# A helical minibinder against a Pilibacter termitis nucleotidyl transferase domain

The starting design was a 91-residue minibinder that laid its second and third helices against a polymerase nucleotidyl transferase domain-containing protein from Pilibacter termitis.

Target sequence: MVYTIEEIKEKVKPIAKKYHVKEMYLFGSYARGTATDSSDLDFVVVGNLKRMIPISIDLQETFHLENDVLSEEQMNTMSSPIGRKIKEDFEREKVIVYEE

Starting binder: DDDDDEEEIAEILLRILSIAIYILEELRDKMKLKNSKKFVNFYIEDFEELREEIEEDGPVDPEYASMEIAKIAFAIAIAILFKKEDEELNQ

Predicted complex (target, then binder):
Amino acid sequence: MVYTIEEIKEKVKPIAKKYHVKEMYLFGSYARGTATDSSDLDFVVVGNLKRMIPISIDLQETFHLENDVLSEEQMNTMSSPIGRKIKEDFEREKVIVYEE
Amino acid sequence: DDDDDEEEIAEILLRILSIAIYILEELRDKMKLKNSKKFVNFYIEDFEELREEIEEDGPVDPEYASMEIAKIAFAIAIAILFKKEDEELNQ
Repeated sequence: MVYTIEEIKEKVKPIAKKYHVKEMYLFGSYARGTATDSSDLDFVVVGNLKRMIPISIDLQETFHLENDVLSEEQMNTMSSPIGRKIKEDFEREKVIVYEE
Repeated sequence: DDDDDEEEIAEILLRILSIAIYILEELRDKMKLKNSKKFVNFYIEDFEELREEIEEDGPVDPEYASMEIAKIAFAIAIAILFKKEDEELNQ
């Protein structure tokens, strides 16, 4: 089963509210529209660096998929060649899925 | 002459990266939750790749090195925060 963007927005909303997240972005295959049944969910969270671990756990329990959740701070501090490419791809493909 | 300084700066940054990776691995190994380890592994992998890049490229501009040192310090602070959150969630 592949989630739609609207399903993702609906399921993310209670988690984002619980942790007082300012913004949340989807990126990767789901944002590009190329997701398959085995694709991870890739998110960037803005506004709550301290609670990233429980956010990741709640997302995994909600979607029953592996997720890669980065904070805005993590996305902006990547220095390696692979990290720089991930940042470039995120900026090009990001889809906002929550805004307070 | 400035190139010689940039080679010395690269060597210093490589040592700092090696120390940072060691610290992050020690923090990760004390964590219990898979999700917590994943956040710290993110930094370990990024720094391992950066170390390889510097080993291949050699001389490093001092302003670049200063920025990377700041990012390393930030990553260690964040990993300490994640370890604290891991402890709270695991209880």

Binder helix 2 ran from the target helix bearing Ile53 and Ser56, across a strand, to the target's Ser79–Ser80 loop. Helix 3 reached from that loop back to the target's Leu49–Pro54 stretch. All structures and effects came from computation, with nothing measured by experiment. Swaps were always made in the binder, on the best design so far, called the parent.

## Contacts around the target's Lys50 and Ser80

According to the prediction, Leu81 to Glu with Glu85 to Phe made the binder worse at holding the target. Leu81 had rested against target Lys50, whereas Glu81 found no lasting partner. Phe85 lay against target Lys50 and Arg51 but gave up the salt bridge to Arg51 and the packing on Ile53 and Pro54.

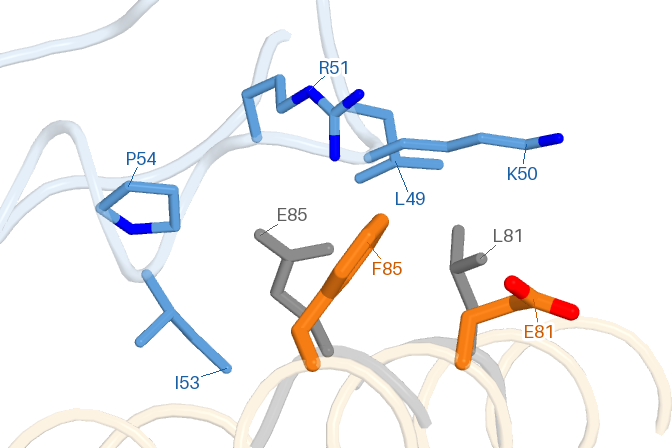
Leu81 to Glu and Glu85 to Phe near target Lys50, Arg51 and Ile53, with old side chains gray, new ones orange and target residues blue. Dashes in these pictures mark polar contacts in a single prediction; the text counts only contacts that most of the models share.

There was reason to expect that Leu50 to Ala, Glu53 to Gln and Glu68 to Asp together left binding about the same. Ala50 still touched the target's serine loop. Neutral Gln53 lost the salt bridge to target Arg84, but binder Asp68 picked it up in place of a hydrogen bond to target Ser79, perhaps compensating.

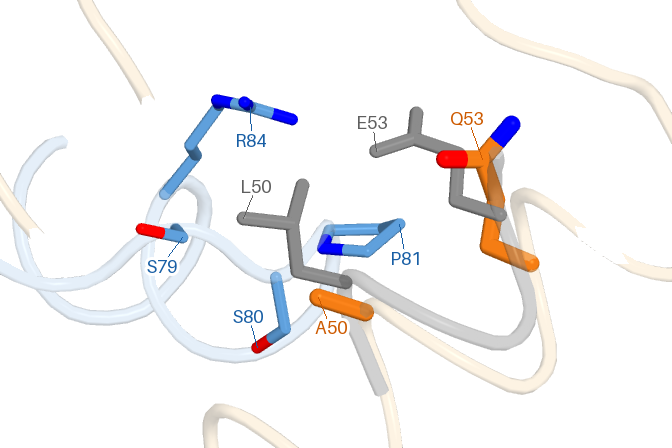
Leu50 to Ala and Glu53 to Gln beside target Ser79, Ser80, Pro81 and Arg84.

When Asn35 to Ser and Asp46 to Tyr were introduced, the predicted complex was far weaker, and the binder could not be placed reliably. Asn35 had hydrogen-bonded to target Ser56 and Gln60, and Asp46 to the backbone of target Ser79 and Ser80. A shorter serine and a bulky ring may each have disrupted a polar anchor.

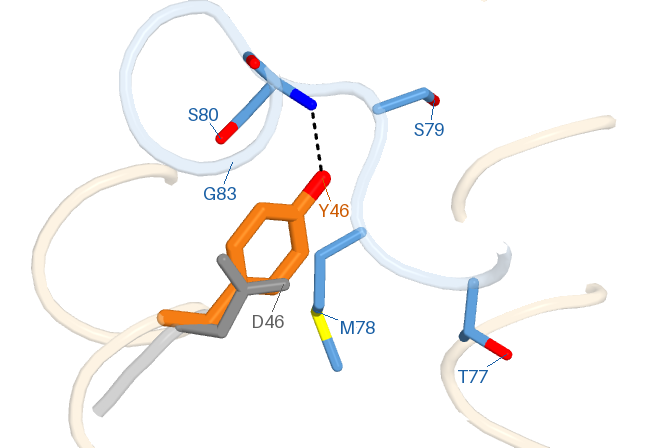
Asp46 to Tyr beside target Met78, Ser79 and Ser80.

Compared with the parent, Asp46 to Glu with Glu53 to Asp produced roughly equivalent modelled binding. The longer Glu46 kept the loop hydrogen bonds and added packing on target Ser80. The shorter Asp53 stayed against target Pro81 but no longer paired with Arg84.

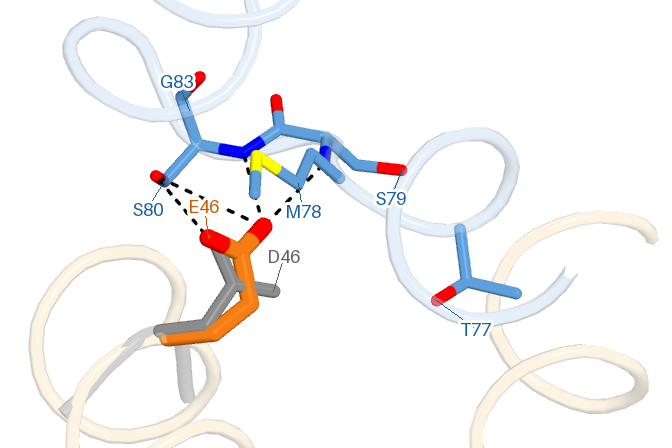
Asp46 to Glu beside target Met78, Ser79 and Ser80.

Weaker binding was computed for Glu53 to Asp with Phe82 to Leu. Asp53 again missed target Arg84. Phe82 had covered target Met52 and Ile53, while leucine reached only Ile53, suggesting that this hydrophobic patch suited a larger side chain.

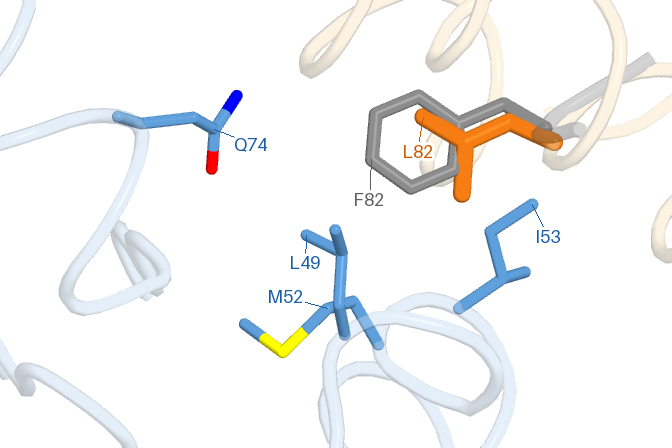
Phe82 to Leu near target Leu49, Met52 and Ile53.

Asp46 to Glu with Phe82 to Tyr was predicted to make the binder better at holding the target. Glu46 behaved as before. Tyr82 preserved the ring's packing and added a hydrogen bond to the backbone of target Leu49, a plausible contribution, though neither swap was tried alone. This design became the parent.

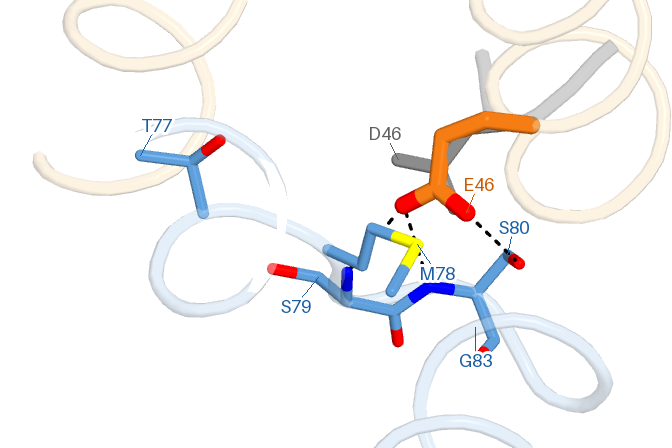
Asp46 to Glu, from the design with Tyr82, beside target Met78, Ser79 and Ser80.

## Along the target's Ile53 helix and neighboring strand

Ile54 to Val, Lys71 to Asn and Glu85 to Gln were together expected to weaken binding. Binder position 54 had no steady contact either way. Asn71 stayed against target Thr77 but lost the lysine's hydrogen bond to Ser79. Gln85 traded the salt bridge with target Arg51 for hydrogen bonds to the backbone of Lys50 and Ile53.

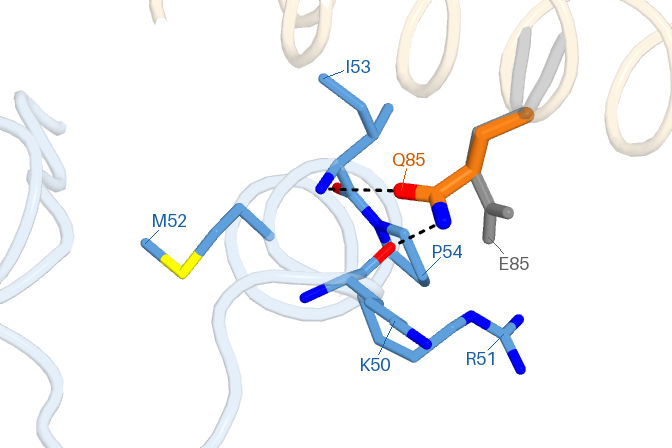
Glu85 to Gln beside target Lys50, Arg51 and Ile53.

With Ser36 to Asn and Lys38 to Phe introduced, the modelled complex was far weaker and had no dependable arrangement. Ser36 had only grazed target Ile53. Lys38 had formed a salt bridge with target Glu66 and a hydrogen bond to the Asn67 backbone, neither of which a phenyl ring could supply.

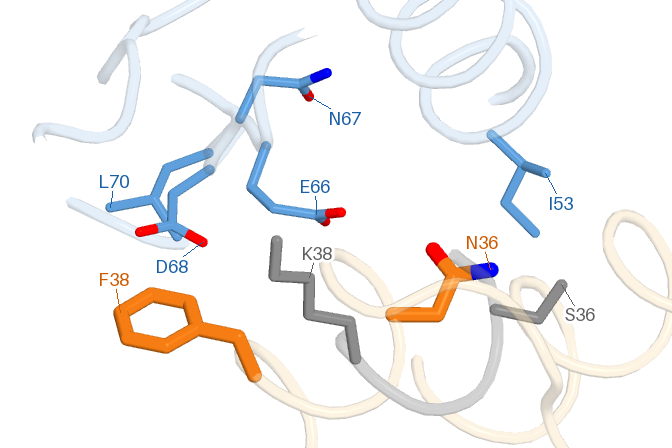
Ser36 to Asn and Lys38 to Phe near target Ile53, Glu66 and Asn67.

Relative to the parent, Ala75 to Ser with Glu85 to Gln produced tighter predicted binding. Ser75 brushed target Thr77, where alanine had made no steady contact. Gln85, whose amide can both donate and accept hydrogen bonds, now engaged the target backbone from Leu49 through Ile53. Its earlier appearance in a poorer design suggested that the accompanying swaps mattered. Both swaps were carried forward.

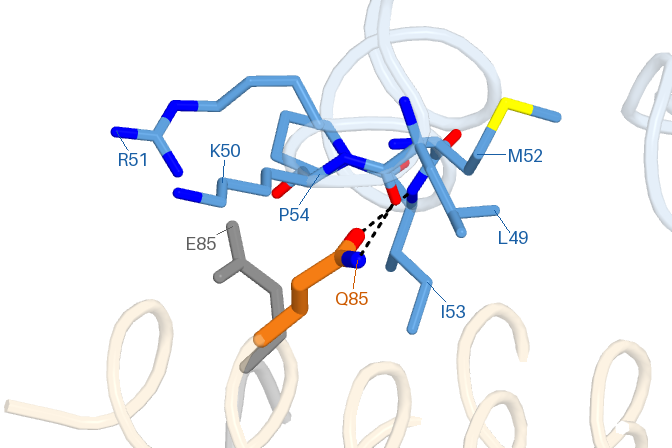
Glu85 to Gln beside the target stretch from Leu49 to Pro54.

Essentially unaltered binding was computed for Asn35 to Gln with Glu49 to Ser. Gln35 kept the hydrogen bond to target Ser56 and exchanged Gln60 for Asn67 as a partner. Ser49 touched target Ile82, as the glutamate had. The parent stayed.

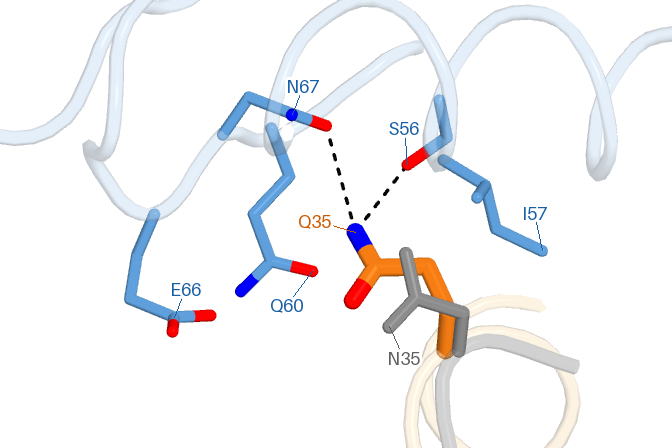
Asn35 to Gln among target Ser56, Ile57, Gln60 and Asn67.

According to the prediction, Glu68 to Asp with Leu89 to Lys made the binder much worse at holding the target. Binder Asp68 kept the hydrogen bond to target Ser79. Lys89 left target Ile53 and Pro54 for Ile57, so the likelier cost was replacing a leucine on a nonpolar surface with a charged residue.

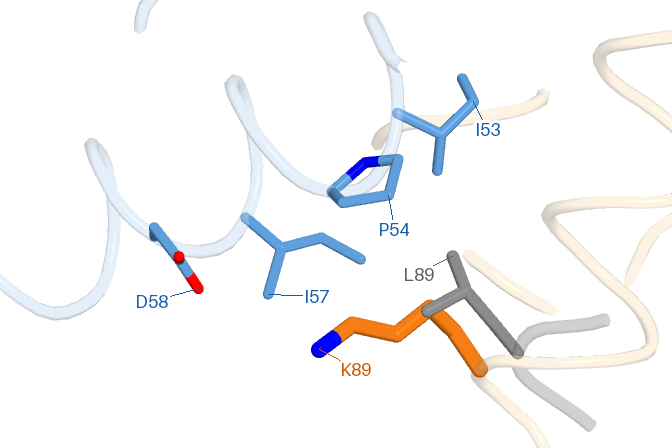
Leu89 to Lys near target Ile53, Pro54 and Ile57.

There was reason to expect far weaker binding from Asn35 to Gln, Asn41 to Asp and Lys71 to Asn. Gln35 bonded to target Gln60 but not Ser56, and position 41 remained away from the target. Asn71 again lost target Ser79, which implicated that swap, although the contacts did not explain so large a drop.

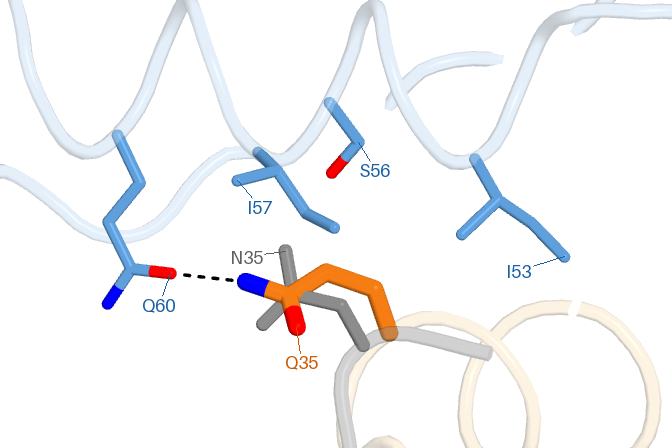
Asn35 to Gln near target Ser56, Ile57 and Gln60.

When Lys38 to Tyr and Glu49 to Gln were introduced, the predicted complex was weaker. Tyr38 packed and hydrogen-bonded against target Asp68 but abandoned Asn67, and it removed a positive charge beside an acidic patch. Gln49 kept contact with target Ile82 and gained a hydrogen bond to Ser80, evidently without rescuing the design.

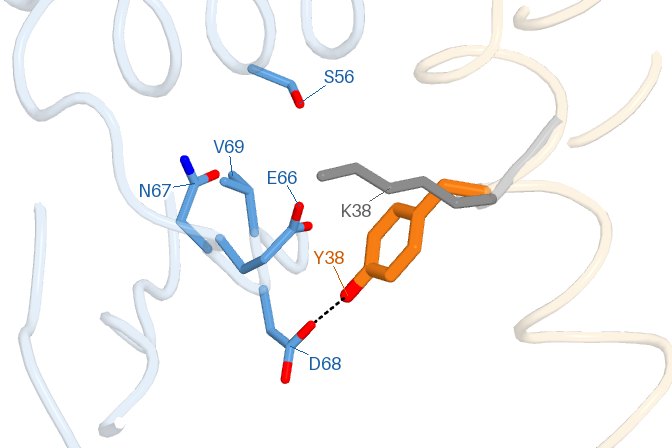
Lys38 to Tyr beside target Glu66, Asn67 and Asp68.

## The middle of helix 2 and the tip of helix 3

Set against the parent, Leu33 to Glu with Tyr43 to Met gave about equivalent computed binding. Leu33, in a binder loop, had only skimmed target Ile57, and Glu33 made no steady contact. Met43 leaned on target Gln74 as tyrosine had, so the ring seemed dispensable.

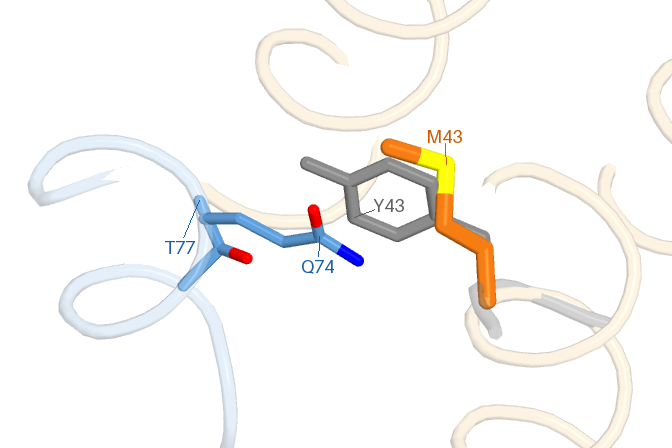
Tyr43 to Met near target Gln74 and Thr77.

Tighter binding was computed for Phe39 to Met, Phe42 to Met and Glu49 to Ser. Met39 held target Met52, Ile53 and Val69 but released Ser56, while Met42 held Leu70 but released Gln74 and Met78. Ser49 now hydrogen-bonded to target Ser80 and the Ile82 backbone, and binder Lys34 and Lys38 gained salt bridges to the acidic patch. Since Ser49 had earlier appeared without benefit, the flexible methionines may have let the helix settle differently. This design became the parent.

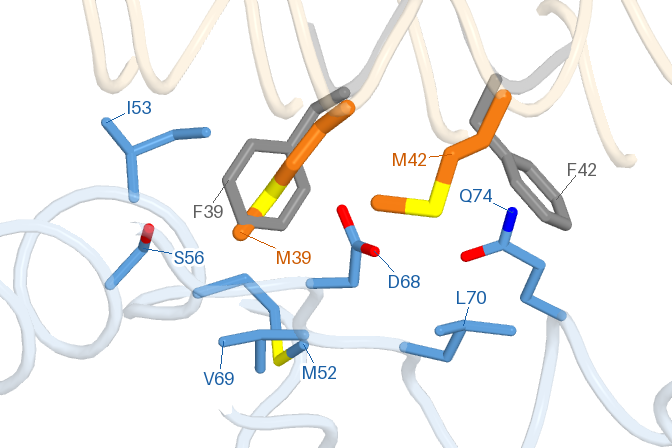
Phe39 to Met and Phe42 to Met against target Met52, Ile53, Val69 and Leu70.

The prediction was that Ser49 to Leu with Gln85 to Val made the binder worse at holding the target. Leu49 still touched target Ile82 and Val85 touched target Ile53, but neither side chain could replace the hydrogen bonds that the serine and glutamine had made.

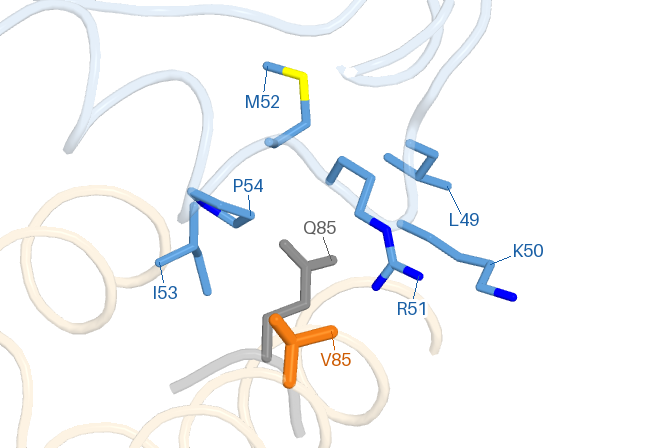
Gln85 to Val beside the target stretch from Leu49 to Pro54.

Glu68 to Asp with Leu89 to Glu was expected to make binding weaker. Binder Asp68 again retained target Ser79, while Glu89 touched target Pro54 and Ile57 but lost Ile53. Either charge at position 89 thus appeared unwelcome, though both were tested only alongside Asp68.

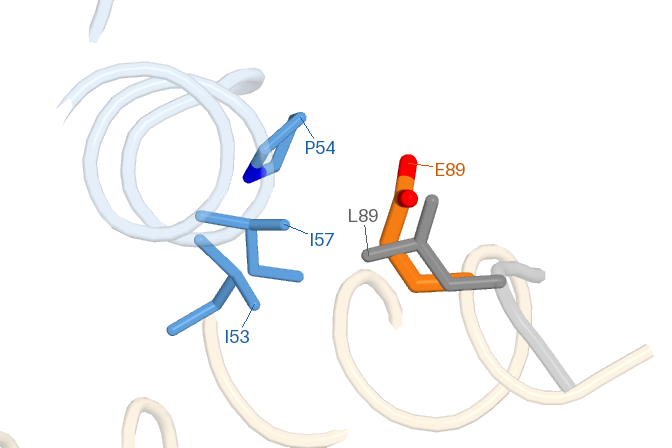
Leu89 to Glu near target Ile53, Pro54 and Ile57.

## The assembled interface

The best design carried Phe39 to Met, Phe42 to Met, Asp46 to Glu, Glu49 to Ser, Ala75 to Ser, Phe82 to Tyr and Glu85 to Gln. It was predicted to bind far better than the starting design, with a confidently modelled interface.

Final binder: DDDDDEEEIAEILLRILSIAIYILEELRDKMKLKNSKKMVNMYIEEFESLREEIEEDGPVDPEYASMEIAKIAFSIAIAILYKKQDEELNQ

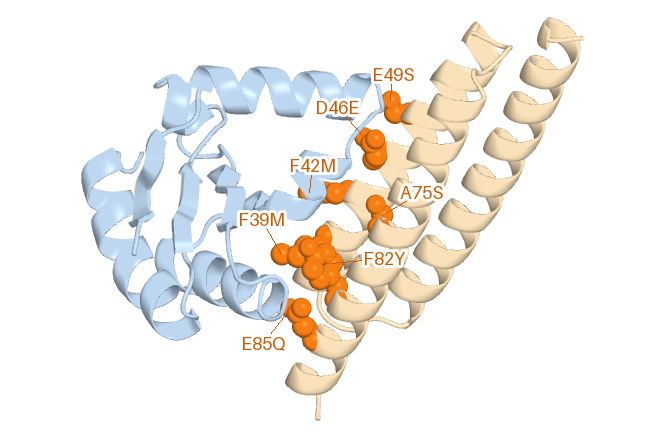
The final complex, with the target pale blue, the binder pale orange and side chains that differ from the start as orange spheres.

Because swaps came in groups, the preferences at single positions remained inferences. The predictions favored nonpolar packing on the target's Met52, Ile53, Pro54, Val69 and Leu70, supplied by methionines at binder positions 39 and 42, an aromatic ring at 82 and leucine at 89.

Around that patch they favored polar anchors. Binder position 35 suited an amide facing target Ser56 and Gln60, and position 38 a lysine facing target Glu66 and Asp68. The target's serine loop suited an acid at binder position 46, serine at 49 and lysine at 71, while glutamine at 85 engaged the target's Leu49–Ile53 backbone.

Binder positions 33, 43, 50 and 53 appeared more forgiving. The predictions argued against rings at 38 or 46, asparagine at 71, nonpolar side chains at 49 or 85, an acid at 81, leucine at 82 and either charge at 89.